# Nanobody replacements against an actinomycete restriction endonuclease

## The two chains and the site

Target, a restriction endonuclease from Actinomycetes (possibly one domain of it): MAQVDPSVRPASLRDVECLWLTAMTESADCVYFSLAGYAEEARARADQLRVPLFVLDLTGTPQPVNAMADALDAGDA

Starting binder, a nanobody: QVQLVESGGGSVQAGGSLRLSCAASGRTDSIIVMAWFRQAPGKERENVAVILWSDGFAYYAESVKGRFTISRDNAKNTVYLQMNSLKPEDTAVYYCAALDPNYGDSYNPRDLFYWGQGTQVTVSS

Co-folded model of the target and the binder:
């Protein structure tokens, strides 16, 4: 489950938890993409839940923000 | 390795209540999520409720919101499901599950769960 968050404010703890819950209930992969980045507590929860976090740069290119995203980016399928 | 033992299942008439318990044992120090799932005959296993271990925040499937409550007892590594206003469609085997982020290498959260053996809940009209 991929979430592209176009919000001008950082993704919240709840936003990460809701994406994770949706992925779990639908039995799908869980990846978050944000324009404005992530609140500190949202990033911490994503690390606990092993959710890759990306931020879209000015060209729209996803940049990894946490270790799970680094591993996904480096491990290209 | 984590073991999960469910209890509290049984038969009840529609409108009644049951409380399920799930005790976790083994290597429980890395568990970050506990959850209840259920599987009715001929259907896929579905999530019912989730509790985040760190702060006790809970999520519920739409079909059970307002009727079911998940809660935890950190001292006992135990999660509960209080089921009120039960309906015949709640009849299923209920499974306790625990998420360990060190278990497996998957981006699909469901692949990171340990599962209990299940407890039967039967709601008659």

Restriction endonucleases cut DNA at particular sequences. The site on this one is mostly helical. Target Glu17, Trp20, Leu21 and Met24 line one helix, target Gln48 and Leu49 belong to another, and target Ser27 and Arg50 sit in loops. The surface is therefore mixed: a greasy, aromatic centre with charged residues around it.

The nanobody covers this site with all three CDRs and a little framework. Binder residues are numbered sequentially along the chain, not by an antibody scheme.

The structures are modelled, and every verdict on binding is computed from the predicted interface, not measured. Each design is compared with the reference, the best design so far, and replaces it only when predicted to bind better.

## CDR3: positions 99 and 107

The first design makes one replacement, Leu99→Arg, and is predicted to weaken binding. In the starting design, Leu99 lies in CDR3 against target Trp20. With arginine there, the model gives no placement reliable enough to read. A likely reason is that a charged side chain suits this greasy spot poorly. The starting design remains the reference.

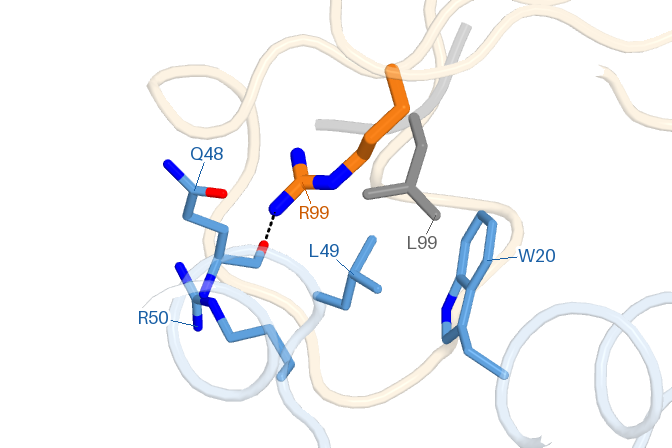
Close-up of Leu99→Arg, with the old side chain gray, the new one orange, and target Trp20, Gln48, Leu49 and Arg50 in blue. Only one of the repeated predictions is pictured each time, with dashes for its possible hydrogen bonds; the discussion ignores those that don't recur across predictions.

Tyr107→Glu, also in CDR3, is predicted to be neutral. Tyr107 touches target Asp29, Pro52, Met68 and Leu72, and shares a backbone-to-backbone hydrogen bond with target Cys30. Glu107 keeps only the contact with Met68. The binder shifts as a whole: Tyr59 gains target Thr22 and Thr25, while Ser54 loses its hydrogen bond to target Arg45. The new contacts may offset the lost ones. The reference does not change.

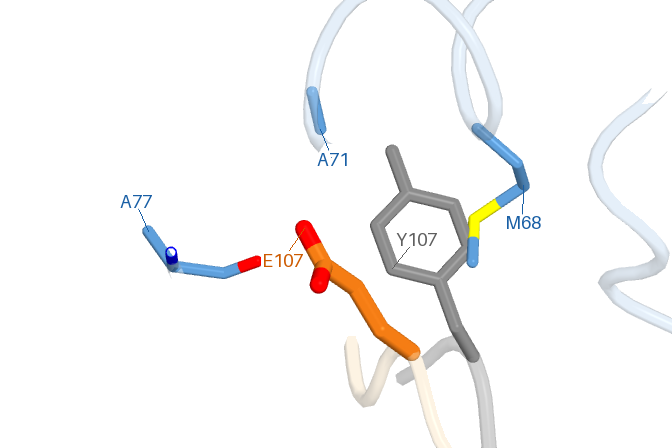
Close-up of Tyr107→Glu, with the old binder laid onto the new pose and target Met68, Ala71 and Ala77 drawn.

Leu99→Tyr returns to the first position and is predicted to strengthen binding. Tyr99 still lies against target Trp20, but it also contacts target Leu49 and forms hydrogen bonds to Trp20 and to the backbone of Leu49. Tyrosine probably suits this spot because it pairs an aromatic ring with a polar hydroxyl. This design becomes the reference, so Tyr99 is carried forward.

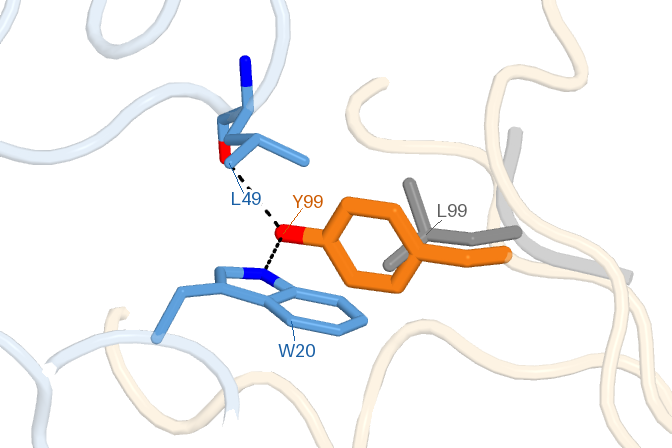
Close-up of Leu99→Tyr, with target Trp20 and Leu49 drawn.

## CDR1 and CDR2 over the helix

Leu52→Val, in CDR2, is predicted to be harmless, with no real change in binding. Leu52 rests against target Glu17 and Arg45; the shorter valine only grazes them. Asp55 next door also loses its salt bridge with target Arg45. The contacts do not explain why these losses cost nothing. Leu52 stays in the reference.

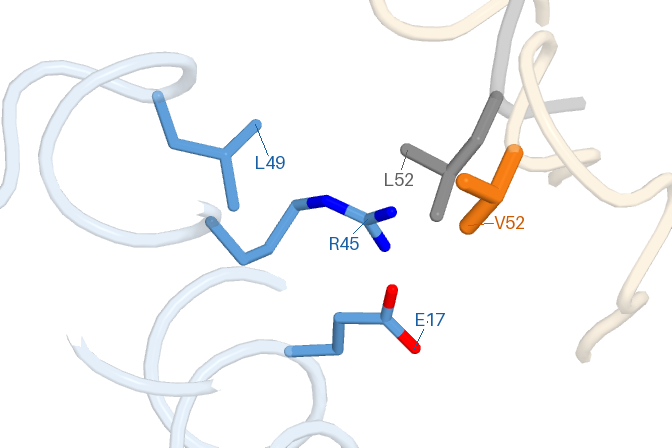
Close-up of Leu52→Val, with target Glu17, Arg45 and Leu49 drawn.

The next design combines Ile32→Leu, Ser54→Leu, Tyr107→Asn and Arg110→Phe, and is predicted to weaken binding severely. In the reference, Ile32 covers target Gln48 and Leu49, and Ser54 makes only marginal contact. Tyr107 holds its cluster around target Met68, and Arg110 hydrogen-bonds to the backbone of target Met24 and Thr25. No reliable placement emerges for the four new side chains, so the damage cannot be assigned to any one of them. None is kept.

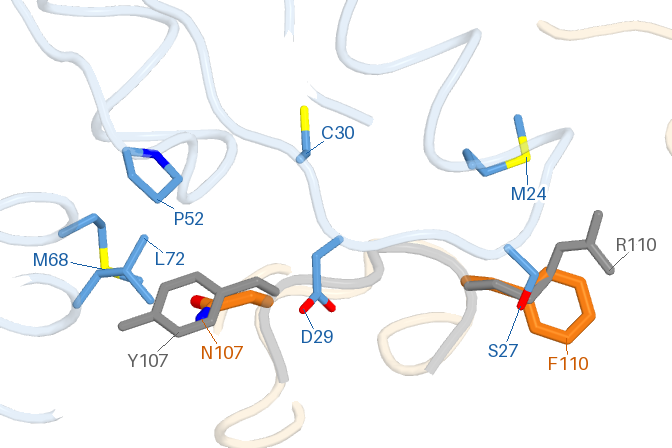
Close-up of Tyr107→Asn and Arg110→Phe, with target Met24, Ser27, Asp29, Cys30, Pro52, Met68 and Leu72 drawn.

Val33→Met, in CDR1, is predicted to be strongly deleterious. Val33 is a small side chain against target Trp20. The model cannot place the methionine with confidence, so its contacts are unknown. The longer side chain may be too large for the space available in this particular reference, which keeps Val33.

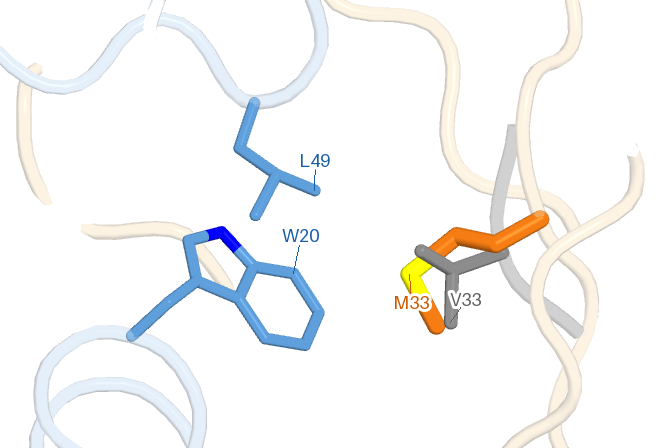
Close-up of Val33→Met, with target Trp20 and Leu49 drawn.

Val50→Ile, Leu52→Gln, Asp55→Asn and Tyr107→Arg come together in one design, which is predicted to be very harmful. Val50 touches target Leu21, Leu52 lies on target Glu17 and Arg45, and Asp55 pairs with Arg45 despite sitting near the like-charged Glu17. The new contacts cannot be read reliably. Asparagine cannot form a salt bridge, but Leu52→Val also lost that bridge without a predicted cost, so this loss alone is a weak explanation. The four replacements are dropped together.

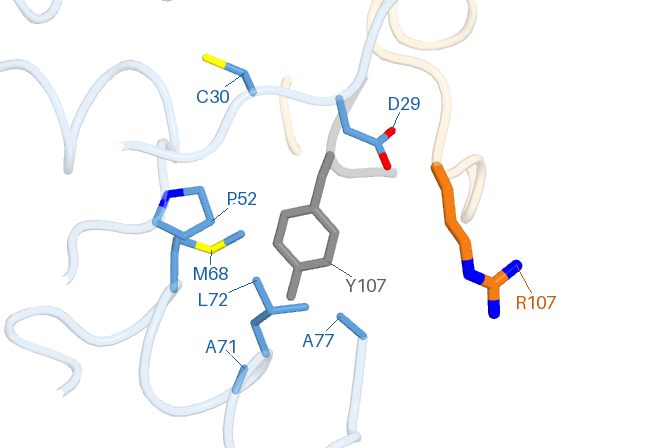
Close-up of Tyr107→Arg, laid onto the earlier design's pose, with target Asp29, Cys30, Pro52, Met68, Ala71, Leu72 and Ala77 drawn.

Phe57→Trp, in CDR2, is predicted to be neutral. Phe57 lies against target Arg14, whereas Trp57 moves its contact to target Leu21. One aromatic contact seems to stand in for another. The reference retains Phe57.

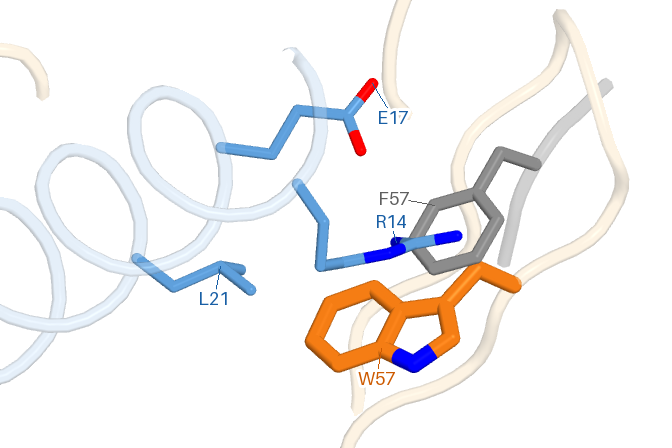
Close-up of Phe57→Trp, with target Arg14, Glu17 and Leu21 drawn.

## CDR3: position 110

Arg110→His is predicted to weaken binding. Arg110 reaches the backbone of target Met24 and Thr25 with hydrogen bonds and also touches target Ser27. His110 keeps only the Ser27 contact. The missing hydrogen bonds may contribute, though the contacts alone do not settle it. Arginine stays.

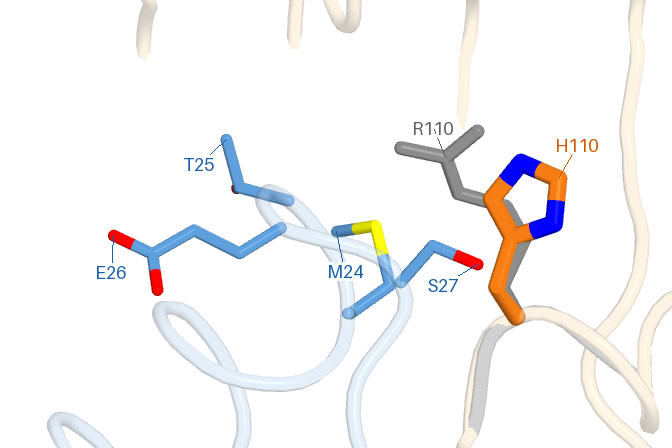
Close-up of Arg110→His, with target Met24, Thr25, Glu26 and Ser27 drawn.

Arg110→Glu puts the opposite charge at the same position and is predicted to be harmless. Glu110 has no lasting contact with the target, so it loses even more than histidine did. Here, however, the binder shifts: Phe57 gains target Leu21, Tyr59 gains target Thr25, and Tyr99 exchanges its earlier hydrogen bonds for one to the backbone of target Gln48. That resettling may compensate, but why histidine fares worse remains unclear. The reference is unchanged.

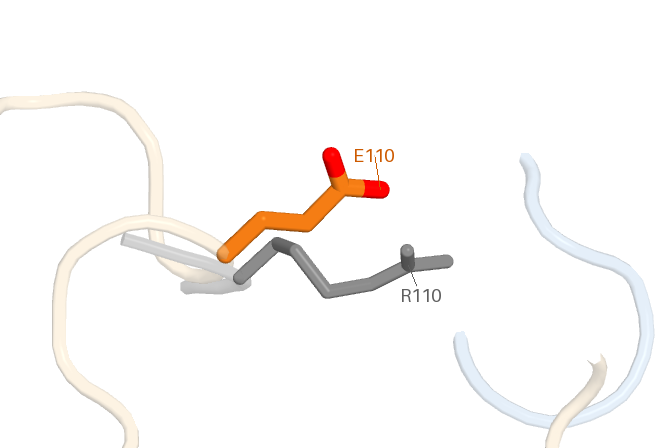
Close-up of Arg110→Glu, with the old binder laid onto the new pose and no target residue near enough to be drawn.

## CDR2 and its neighbours

Phe57→Asn is predicted to leave binding about where it was, a neutral result. The contact between Phe57 and target Arg14 disappears, and the smaller, polar asparagine finds no steady partner. Position 57 probably contributes little in this reference, which keeps its phenylalanine.

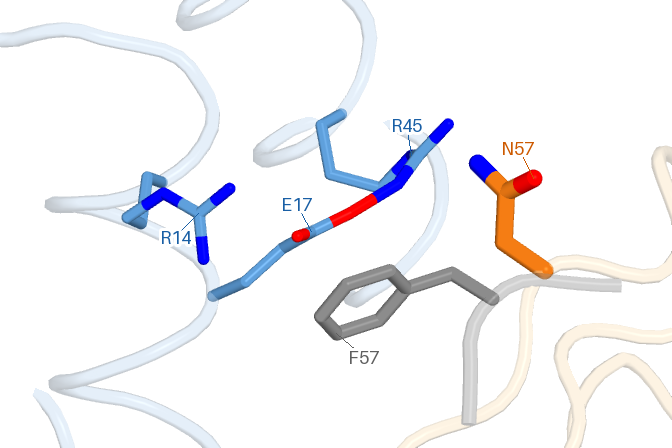
Close-up of Phe57→Asn, with target Arg14, Glu17 and Arg45 drawn.

A design with Ile32→Leu, Asp55→Asn, Asn102→His and Tyr107→Arg is predicted to be severely deleterious. Besides the roles already described for positions 32, 55 and 107, it gives up Asn102, which hydrogen-bonds to target Arg50. Again the new side chains have no dependable placement. Asn55 and Arg107 also appeared together in the earlier failed group, which makes them suspects, but neither has been tested alone. Nothing is carried forward.

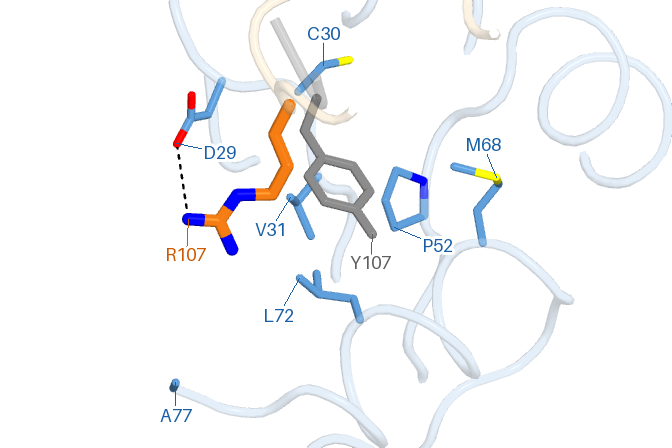
Close-up of Tyr107→Arg, with target Asp29, Cys30, Val31, Pro52, Met68, Leu72 and Ala77 drawn.

Ser54→Leu, Phe57→Tyr, Tyr107→Asn and Arg110→Tyr, made together, are predicted to be neutral. Leu54 settles on target Gln48, and Tyr57 keeps the contact with target Arg14. Asn107 retains target Asp29 and the backbone link to Cys30 but leaves Pro52, Met68 and Leu72. Tyr110 keeps Ser27 without the hydrogen bonds. The backbone of Gly104 gains a hydrogen bond to target Arg50, which may help balance the losses. Leu54 and Asn107 are thus tolerable in at least this company. The reference stands.

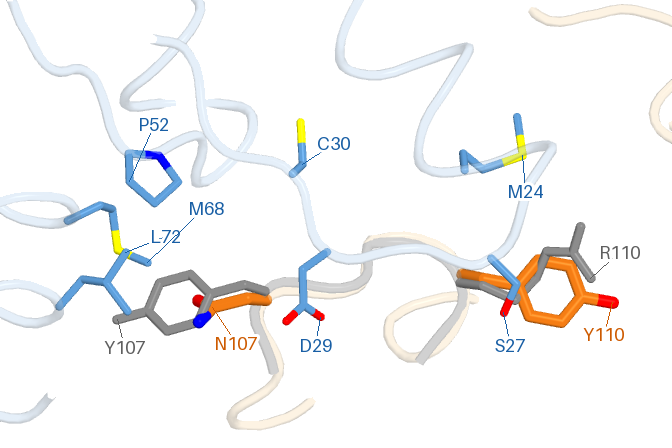
Close-up of Tyr107→Asn and Arg110→Tyr, with target Met24, Ser27, Asp29, Cys30, Pro52, Met68 and Leu72 drawn.

Leu52→Glu is predicted to be harmful. Glu52 forms a salt bridge with target Arg45, but it also sits close to target Glu17, and Asp55 loses its own bridge to Arg45. Repulsion between the two like charges probably outweighs the new pairing. Leu52 remains.

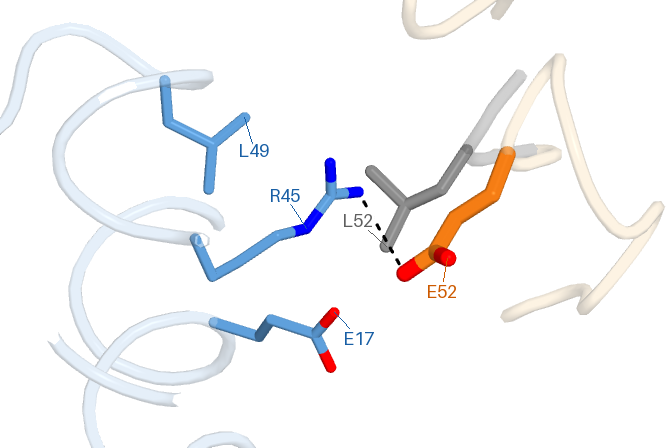
Close-up of Leu52→Glu, with target Glu17, Arg45 and Leu49 drawn.

Val33→Met, Leu52→Val, Phe57→Tyr and Tyr103→Arg are combined in a design that is predicted to strengthen binding. Met33 now has a readable position, touching target Glu17, Trp20 and Leu49. Val52 makes only light contact, Tyr57 stays on target Arg14, and position 103 has no steady contact before or after. Tyr99 also gains target Gln48, including a hydrogen bond to its backbone, while Ile32, Phe37 and Asn47 each lose a contact. Met33 alone was strongly harmful and Val52 alone neutral, so the smaller Val52 may make room for Met33, although the separate contributions are not isolated. All four replacements enter the reference.

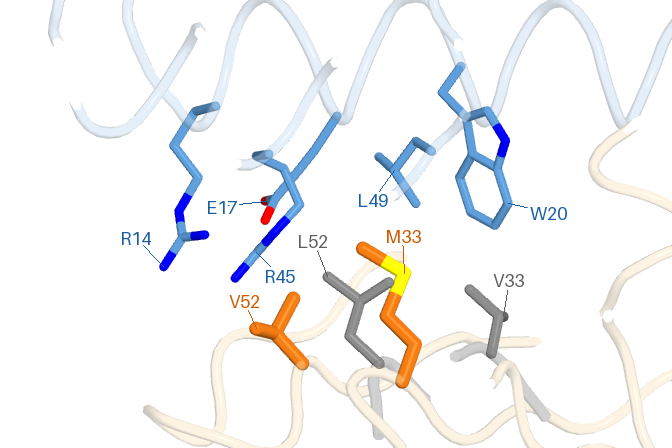
Close-up of Val33→Met and Leu52→Val, with target Arg14, Glu17, Trp20, Arg45 and Leu49 drawn.

## Position 59 and the contacts around target Trp20

Tyr59→Phe, Tyr99→Phe, Asp105→Asn and Pro109→Gly form one design, predicted to weaken binding severely. Phe59 keeps target Glu17, Cys18 and Leu21 but loses the hydrogen bond to Glu17. Phe99 keeps its packing but not its hydrogen bond to the backbone of target Gln48. Gly109 gives up Pro109's contact with target Trp20 and only brushes Arg50, while position 105 hardly changes. Lost polar contacts and lost bulk may both matter, but they cannot be separated here. The reference keeps all four original residues.

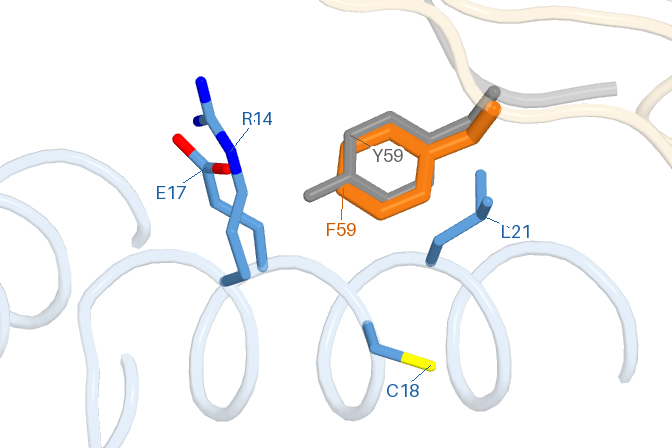
Close-up of Tyr59→Phe, with target Arg14, Glu17, Cys18 and Leu21 drawn.

Tyr59→Lys, in CDR2, is predicted to be highly beneficial. The hydrogen bond to target Glu17 goes, as it did with phenylalanine, yet Lys59 lies along target Cys18, Leu21 and Thr22. Ile32 regains target Leu49, Met33 gains Leu21 and Phe37 regains Met24, while Tyr107 and Arg110 lose some contacts. Lysine's long, flexible chain may suit this strip by covering greasy residues while its charged end stays in water. The contacts explain only part of so large a gain. Lys59 joins the reference.

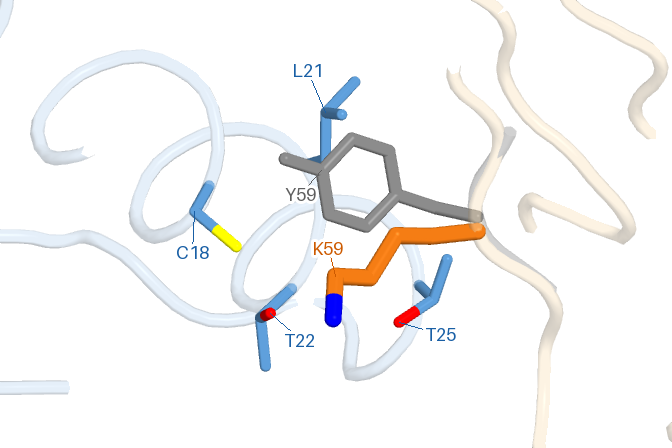
Close-up of Tyr59→Lys, with the old binder laid onto the new pose and target Cys18, Leu21, Thr22 and Thr25 drawn.

Leu112→Arg, in CDR3, is predicted to be strongly harmful. Leu112 rests on target Arg50. Arg112 still touches that residue, but now brings a second positive charge beside it. The binder shifts, and although Tyr99, Pro101 and Asn102 pick up contacts, Met33 and Val52 both lose target Leu21. Repulsion between the two arginines is the likely cause. The replacement is not kept.

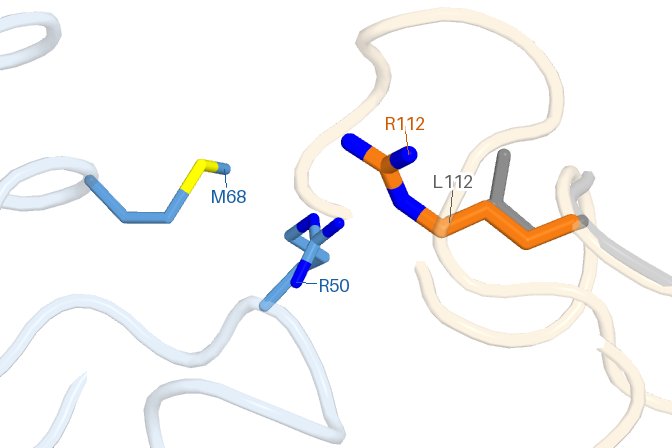
Close-up of Leu112→Arg, with the old binder laid onto the new pose and target Arg50 and Met68 drawn.

Met33→Phe is predicted to weaken binding severely. Phe33 holds on to target Trp20, Leu21 and Leu49 but loses Glu17. Nearby, Val52 also leaves Glu17, Tyr99 leaves Gln48, and Phe113 leaves Trp20. A rigid ring probably fits this crowded spot less well than flexible methionine. Met33 stays.

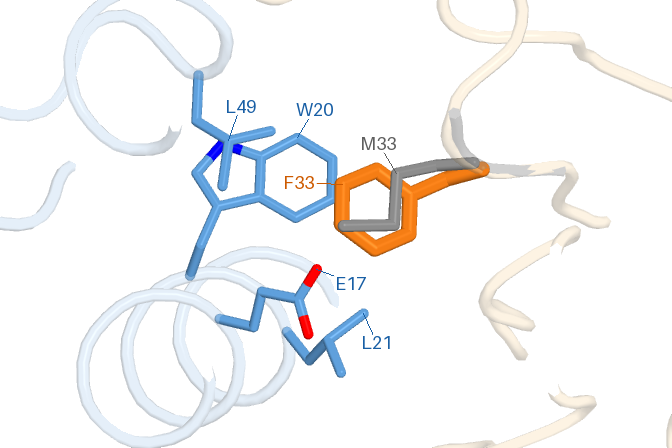
Close-up of Met33→Phe, with target Glu17, Trp20, Leu21 and Leu49 drawn.

## The best design

The best design carries Val33→Met, Leu52→Val, Phe57→Tyr, Tyr59→Lys, Leu99→Tyr and Tyr103→Arg. It is predicted to bind far more strongly than the starting design.

Sequence of the best design: QVQLVESGGGSVQAGGSLRLSCAASGRTDSIIMMAWFRQAPGKERENVAVIVWSDGYAKYAESVKGRFTISRDNAKNTVYLQMNSLKPEDTAVYYCAAYDPNRGDSYNPRDLFYWGQGTQVTVSS

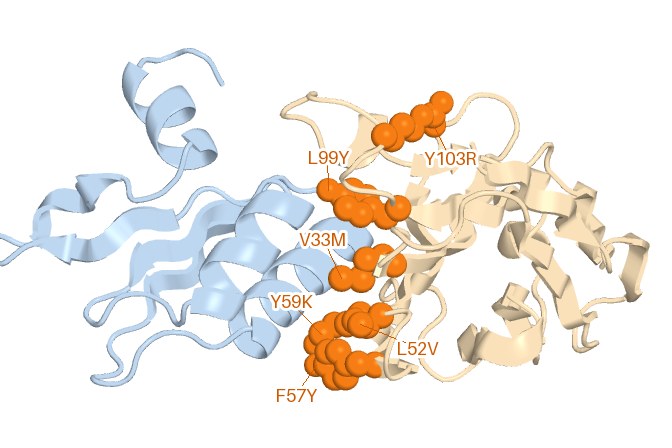
The whole final complex, with the target pale blue, the binder pale orange, and the side chains that differ from the start shown as orange spheres.

## What this target wants from a binder

The predictions favor a greasy core around target Trp20, Leu21 and Leu49, with polar groups placed at selected points. Position 99 wants an aromatic side chain with a hydroxyl; tyrosine improves on leucine, and arginine should be avoided. Phenylalanine there was seen only in a failed group.

Position 33 depends on its surroundings. Methionine is favored alongside Val52, Tyr57 and Arg103, but not in the earlier setting, and phenylalanine is a poor substitute. Position 52 accepts a small greasy residue, while a negative charge near target Glu17 is best avoided.

Position 59 gives the clearest single gain, with lysine favored over tyrosine. Position 112 should stay greasy, because a positive charge there faces target Arg50.

Other positions give softer lessons. Position 57 tolerates tryptophan and asparagine. Position 107 tolerates glutamate, but arginine appears only in failed groups. Position 110 follows no simple rule: glutamate is neutral and histidine harmful. Leu32 and Asn55 also occur only in failed groups, so keeping Ile32 and Asp55 is the cautious choice, not a proven need.